The target is an acylphosphatase from Psychrosphaera.

Target sequence: MKTYKYIVTGKVQGVWFRKNTKQIATQLGMTGYANNLVTGQVKVMATGTDEQHKELKAFLHVGSENAEVQTVDTEEMPQTSFEDFTTG

Starting antibody Fv, with heavy (HC) and light (LC) chains each numbered sequentially: VH: EVKLVESGGGLVQPGGSRKLSCAASGFTFSNYNMAWVRQAPGKGPEWVAFIKSDGSEKYYADTVTGRFTISRENAKNTLYLEMSSLRSEDTAMYYCARYLGGDLPWYFIHYWGQGTSVTVSS VL: DVVMTQTPLSLPVSLGDQASISCRSSQSLLHSNGNTLLHWYLQKPGQSPKLLIYKVSILDSGVPDRFSGSGSGTDFTLKISRVEAEDLGVYFCSQTVQLPYTFGGGTKLEIK

Folding the sequences together gives this model.
């Protein structure tokens, strides 16, 4: 189990991106959160297996139907336990 | 580990029928849209059929419409392709294909199965 | 249908060479949502295809950074900066802008 921070840049707020991220992360069995930042980015913190992170990262680069993702900046974080996957 | 294992291929005469199966493991099958993709010897892949995760929508290539039927049994983690009125042009390796989960657009195939060979010859 | 044309059909190389594979589409692969939906797959000898690059330039997890993708509109390129033995096989481009989703005919990367 590893925790990663993903900073998603692009047209990613107001397009259901966080809702779809929560749906995918929950279906994968991951925990964490997806939060809007004041910069217009979305910050995703997720804890899961390497395979789960591979699938989540591919989703984050695709995004929701109306999202336009430019970059996904990835940083490994100290392992962190979350109860579920939330949005904010 | 995502695993997709196709079976049911083999030699068949023109006009014959075959039913292919794809056993899925390592993920929650019912959350994923699926497809069949075929590849004739020495050629690029050809998308054949698509089915939504819940089975509610199905799409077919024009080359197979009316002859092939895609289906799934989510309780058994199995994808199917029923093929009828087979022609020599249907000779190919047939792959089970998995997309990203959820309500995502169908942008690309994330995982391919091992493939099962179908040869249509008299 | 969107026709995908790859050149060359065969690309003989020595290990350590740079390699460049072209993919052209019969129409723009820019989707109305702003995404360019061009992807690359590698089929190693005796194996099924595997995703290599999606949305022109994004490497799938675990793909070495010696691979890169570029292009826009109708013209796309896959590059390998230093070819290794594990890179040998057939490379396919693919579009998912419109149904039916289509693939190129492939480029075989092989040793001279």

All structures and effects described here are computed predictions, not experimental measurements.

## Step 1: LC I58V

LC I58, in CDR-L2, rests against target H61, and the edit shortens it by one carbon. The rank is essentially unchanged. Valine still reaches H61, so the extra carbon appears dispensable. The starting design remains the running best.

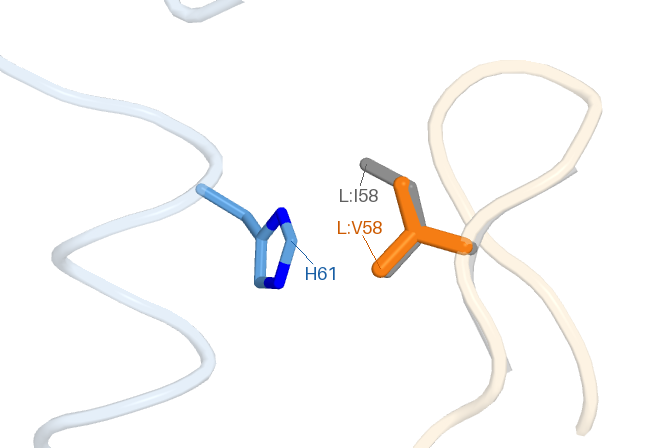
LC I58V beside target H61, with the old side chain gray, the new one orange and target residues blue, as in every close-up. These views use one predicted model apiece and draw its polar contacts as dashes; the description keeps to bonds found in a majority of the models.

## Step 2: HC H110E/LC D60N

HC H110, in CDR-H3, lies against target E55, while LC D60, in CDR-L2, forms a salt bridge with target K54. The variant ranks far lower and is discarded. It has no reliably predicted binding position. Glutamate may repel E55, and asparagine lacks the charge for the salt bridge, so either edit could be responsible.

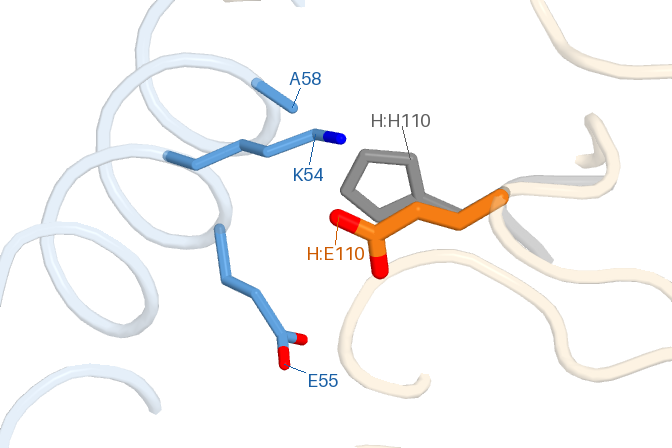
HC H110E near target K54, E55 and A58, with the variant overlaid on the earlier design's pose.

## Step 3: HC L104F/LC S61G

HC L104, in CDR-H3, contacts target F59, and LC S61, in CDR-L2, contacts target K54. With both replaced, the modelled interaction is about as strong as before. The phenylalanine lies against target E65 instead, and the glycine only grazes K54. Both positions may be tolerant, or their effects may cancel. Neither edit is kept.

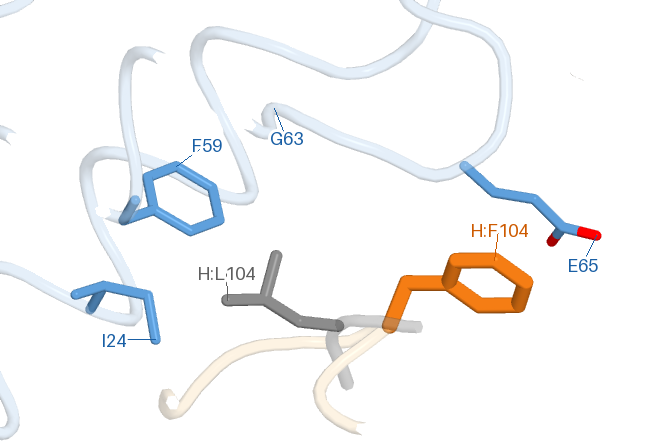
HC L104F with target I24, F59, G63 and E65.

## Step 4: HC L104M/H110D

This pair replaces HC L104, against target F59, and HC H110, against target E55. The modelled interaction gets much weaker, and the pair is dropped. The model cannot place the antibody with confidence. As in step 2, an acid has been put beside E55, which makes repulsion a plausible cause, although neither step isolates it.

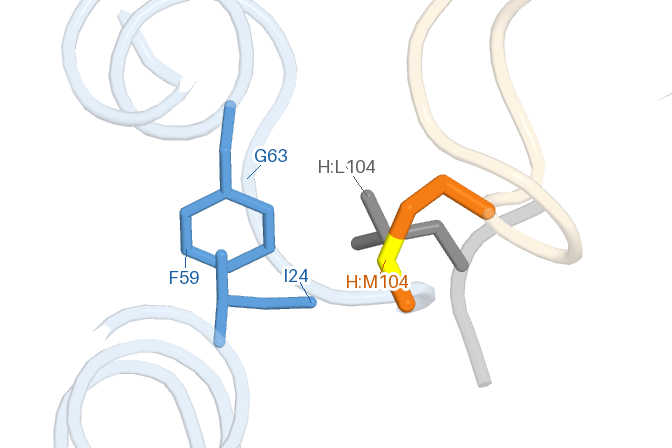
HC L104M with target I24, F59 and G63.

## Step 5: HC Y111K

HC Y111, in CDR-H3, hydrogen-bonds to target E51. Lysine here ranks lower, so the tyrosine stays. The new side chain hardly reaches E51, though HC Y32 gains a contact with target E55. An opposite charge does not guarantee a salt bridge: the rigid ring probably positions its hydroxyl better than a flexible lysine positions its amine.

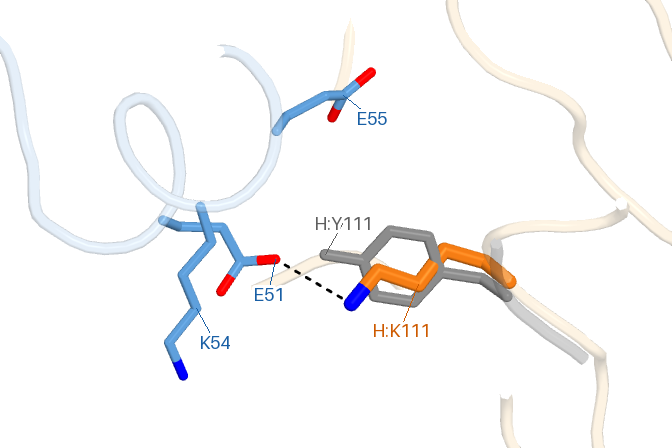
HC Y111K with target E51, K54 and E55.

## Step 6: HC G102R/LC Y54V

HC G102, in CDR-H3, brushes target I24 and Q27, and the framework residue LC Y54 lies against target A58 and H61. Together the edits rank far lower and are rejected. No dependable complex is predicted. Arginine may crowd the space beside the glycine, and valine removes a broad aromatic surface, but this step cannot separate the two.

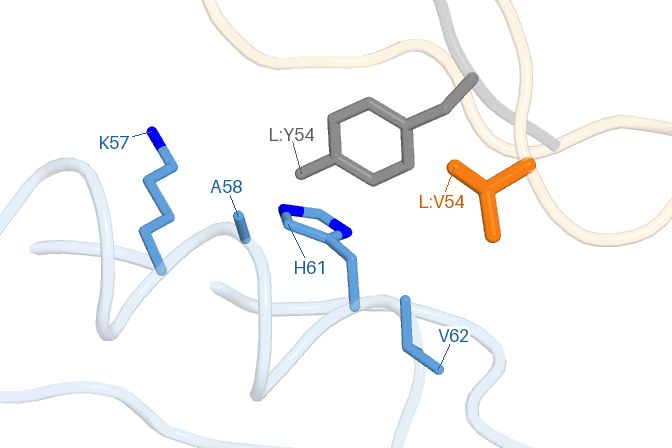
LC Y54V with target K57, A58, H61 and V62.

## Step 7: HC G101L

HC G101, in CDR-H3, has no side chain and only skims target I24. The modelled interaction gets stronger with leucine, and this variant becomes the running best. L101 settles against target I24 and L28, while HC N31 loses its contact with target Q27. The gain probably comes from covering hydrophobic helix residues that glycine left exposed.

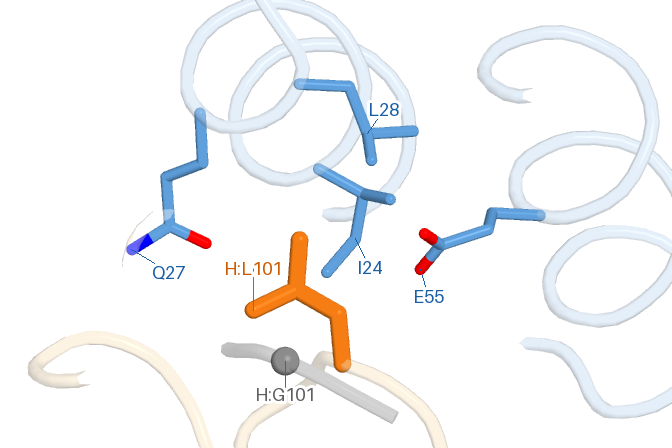
HC G101L with target I24, Q27, L28 and E55.

## Step 8: HC Y32W/L104T

In the running best, HC Y32 of CDR-H1 leans on target E55 and hydrogen-bonds to it, and HC L104 now lies along target loop residues S64 and E65. The double edit ranks far lower and is not kept. Tryptophan contacts target L28 in place of E55, and threonine finds no lasting partner. HC H110 gains a hydrogen bond to E55, which evidently does not compensate. Either loss could explain the fall.

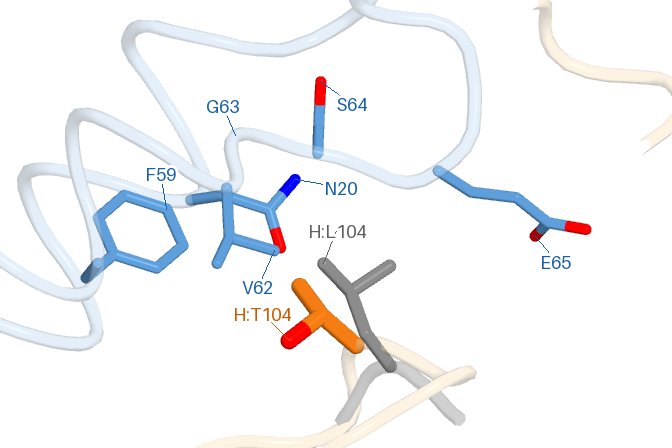
HC L104T with target N20, F59, V62, G63, S64 and E65.

## Step 9: HC L100F

HC L100, in CDR-H3, sits against target A58 and V62. Phenylalanine makes the modelled interaction much weaker, so leucine is retained. The variant's placement on the target is uncertain. Both side chains are hydrophobic, which points to shape: a wide, rigid ring probably cannot fit where leucine does.

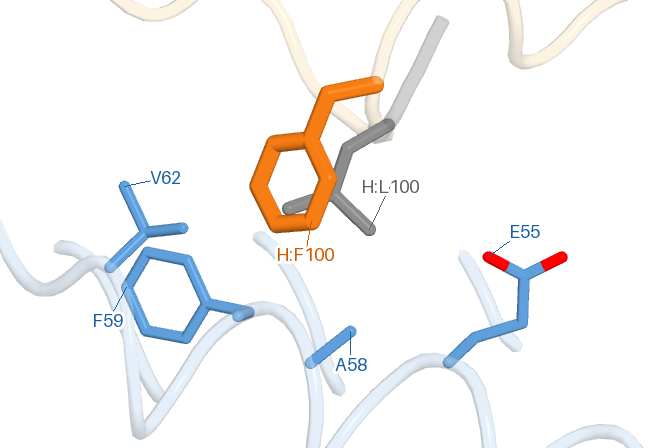
HC L100F with target E55, A58, F59 and V62.

## Step 10: HC Y32D

This edit changes only HC Y32, whose side chain both contacts and hydrogen-bonds to target E55. The design ranks far lower and is set aside. No convincing binding arrangement emerges. Aspartate removes the ring and hydroxyl and brings a negative charge near E55. Since the tryptophan in step 8 also lacked the hydrogen bond, that bond may be important.

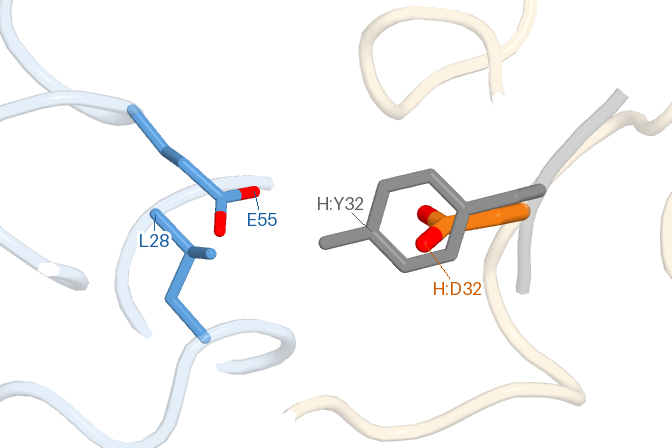
HC Y32D with target L28 and E55.

## Step 11: LC Y54I

LC Y54, against target A58 and H61, becomes isoleucine. The rank holds about level, and the edit is not adopted. Isoleucine only brushes target V62. The LC D60 salt bridge and the HC H110 contact, both with target K54, disappear. Meanwhile, HC L100 reaches target F59, and LC N33 and N35 hydrogen-bond to the backbone of target E65 and A67, respectively. These gains seem to offset the losses.

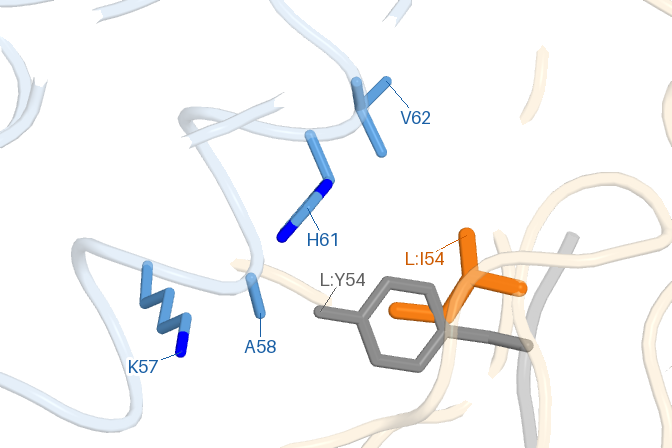
LC Y54I with target K57, A58, H61 and V62.

## Step 12: HC L104Y

HC L104, alongside target S64 and E65, becomes tyrosine. There is little change in the modelled interaction, and the running best stands. Tyrosine touches the same loop residues. As with phenylalanine in step 3, there seems to be room for a ring but no clear benefit from it.

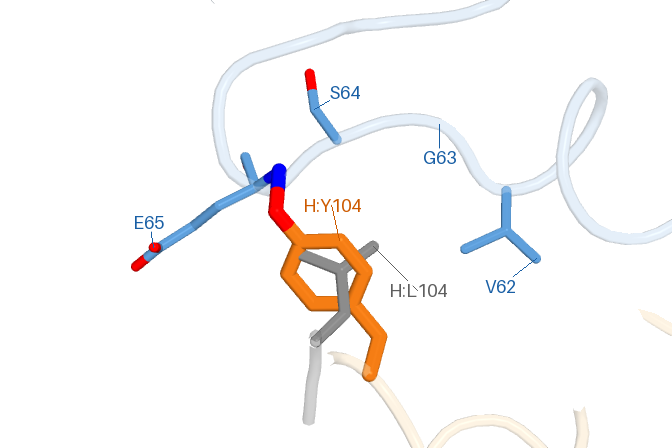
HC L104Y with target V62, G63, S64 and E65.

## Step 13: HC G102R

HC G102, now in faint contact with target I24, is changed to arginine on its own. This variant ranks far lower, and glycine stays. Arginine only grazes target Q27. HC L101 loses target L28, and HC L104 moves from target S64 and E65 to F59. The bulky residue probably distorts CDR-H3, and it may also account for the result in step 6.

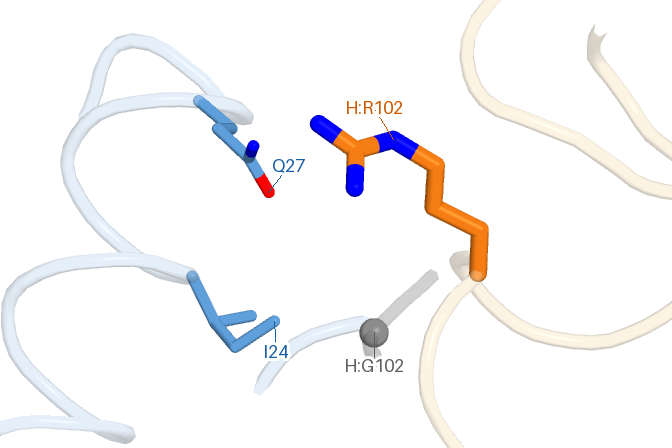
HC G102R with target I24 and Q27.

## Step 14: HC H110F/LC L99S

HC H110 now contacts target K54, whereas LC L99, in CDR-L3, has no consistent contact with the target. The pair ranks higher, and both edits enter the running best.

F110 spans target K54, E55 and A58, while S99 remains out of contact. HC L100 gains a contact with E55, and the HC L101 backbone hydrogen-bonds to it. HC L104 also reaches target V62, which HC Y107 loses. A neutral ring could cover alanine and the carbon stems of the charged residues without the repulsion suspected in steps 2 and 4. That is a plausible explanation, but an indirect contribution from S99 cannot be excluded.

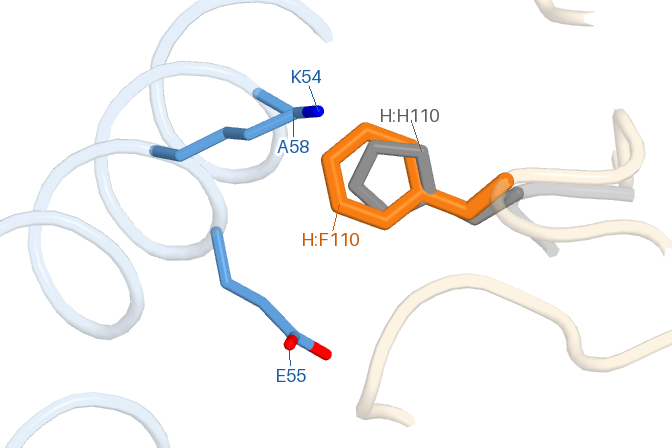
HC H110F with target K54, E55 and A58.

## Step 15: LC L37F

LC L37, in CDR-L1, makes no persistent contact with the target. Phenylalanine strengthens the modelled interaction and is carried into the running best. The ring only just reaches target V62. HC Y107 regains V62, while the contacts that HC L100, L101 and L104 gained in step 14 vanish. These exchanges do not clearly explain the improvement; the ring may help by supporting CDR-H3.

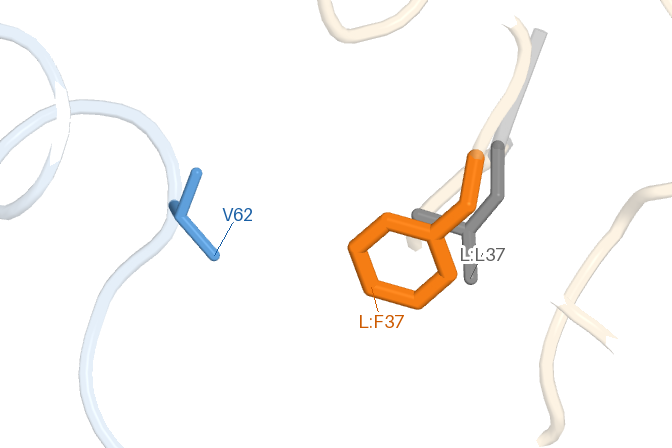
LC L37F with target V62.

## Step 16: HC Y99P/Y107A

Both residues belong to CDR-H3, where HC Y99 has no stable target contact and HC Y107 rests on target V62. The result ranks lower, leaving the running best in place. Neither new residue holds a contact, although HC N31 gains a hydrogen bond to the target Q27 backbone and the HC L101 backbone gains one to target E55. Alanine uncovers part of V62 and proline may constrain the loop, so either could cause the decline.

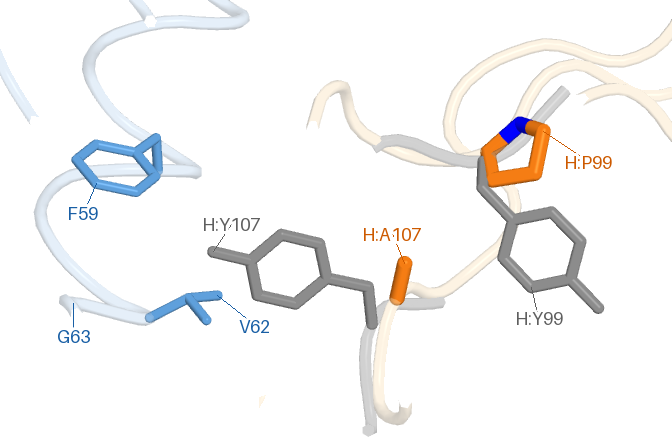
HC Y107A and Y99P with target F59, V62 and G63.

The best design overall comes from step 15 and carries HC G101L/H110F and LC L37F/L99S. It ranks far higher than the start, and its interface is predicted with confidence.

Final sequence: VH: EVKLVESGGGLVQPGGSRKLSCAASGFTFSNYNMAWVRQAPGKGPEWVAFIKSDGSEKYYADTVTGRFTISRENAKNTLYLEMSSLRSEDTAMYYCARYLLGDLPWYFIFYWGQGTSVTVSS VL: DVVMTQTPLSLPVSLGDQASISCRSSQSLLHSNGNTFLHWYLQKPGQSPKLLIYKVSILDSGVPDRFSGSGSGTDFTLKISRVEAEDLGVYFCSQTVQSPYTFGGGTKLEIK

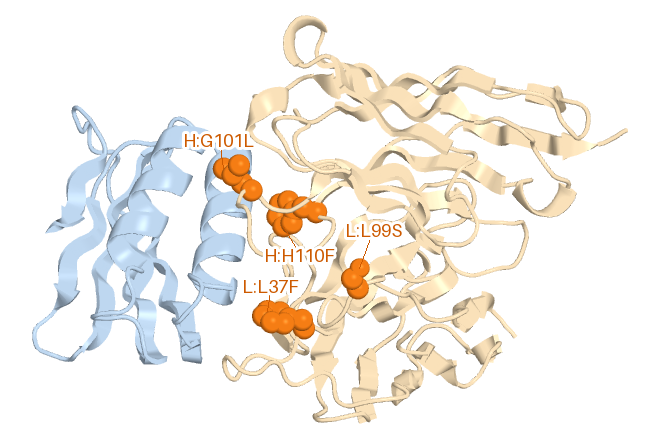
The whole final complex, with the target pale blue, the binder pale orange and side chains that differ from the start as orange spheres.

The predictions favor a binder that covers the target's helical surface with well-fitted hydrophobic side chains, mostly from CDR-H3. Leucine at HC 101 meets target I24, Q27 and L28, and leucine at HC 100 meets target A58 and V62. HC Y107 and F108 add aromatic cover over V62. Phenylalanine is favored at LC 37 and, tested together with LC S99, at HC 110 across target K54, E55 and A58.

The target's charged residues are matched by well-placed polar partners: HC Y32 and R98 for E55, HC Y111 for E51, and LC D60 for K54. LC Y54, K55 and I58 surround target H61, with isoleucine tolerated at 54 and valine at 58. HC 104, beside the target loop, accepts leucine or an aromatic residue.

The predictions disfavor acids near target E55, as at HC 32 and probably HC 110, along with phenylalanine at HC 100, arginine in place of HC G102, and lysine in place of HC Y111.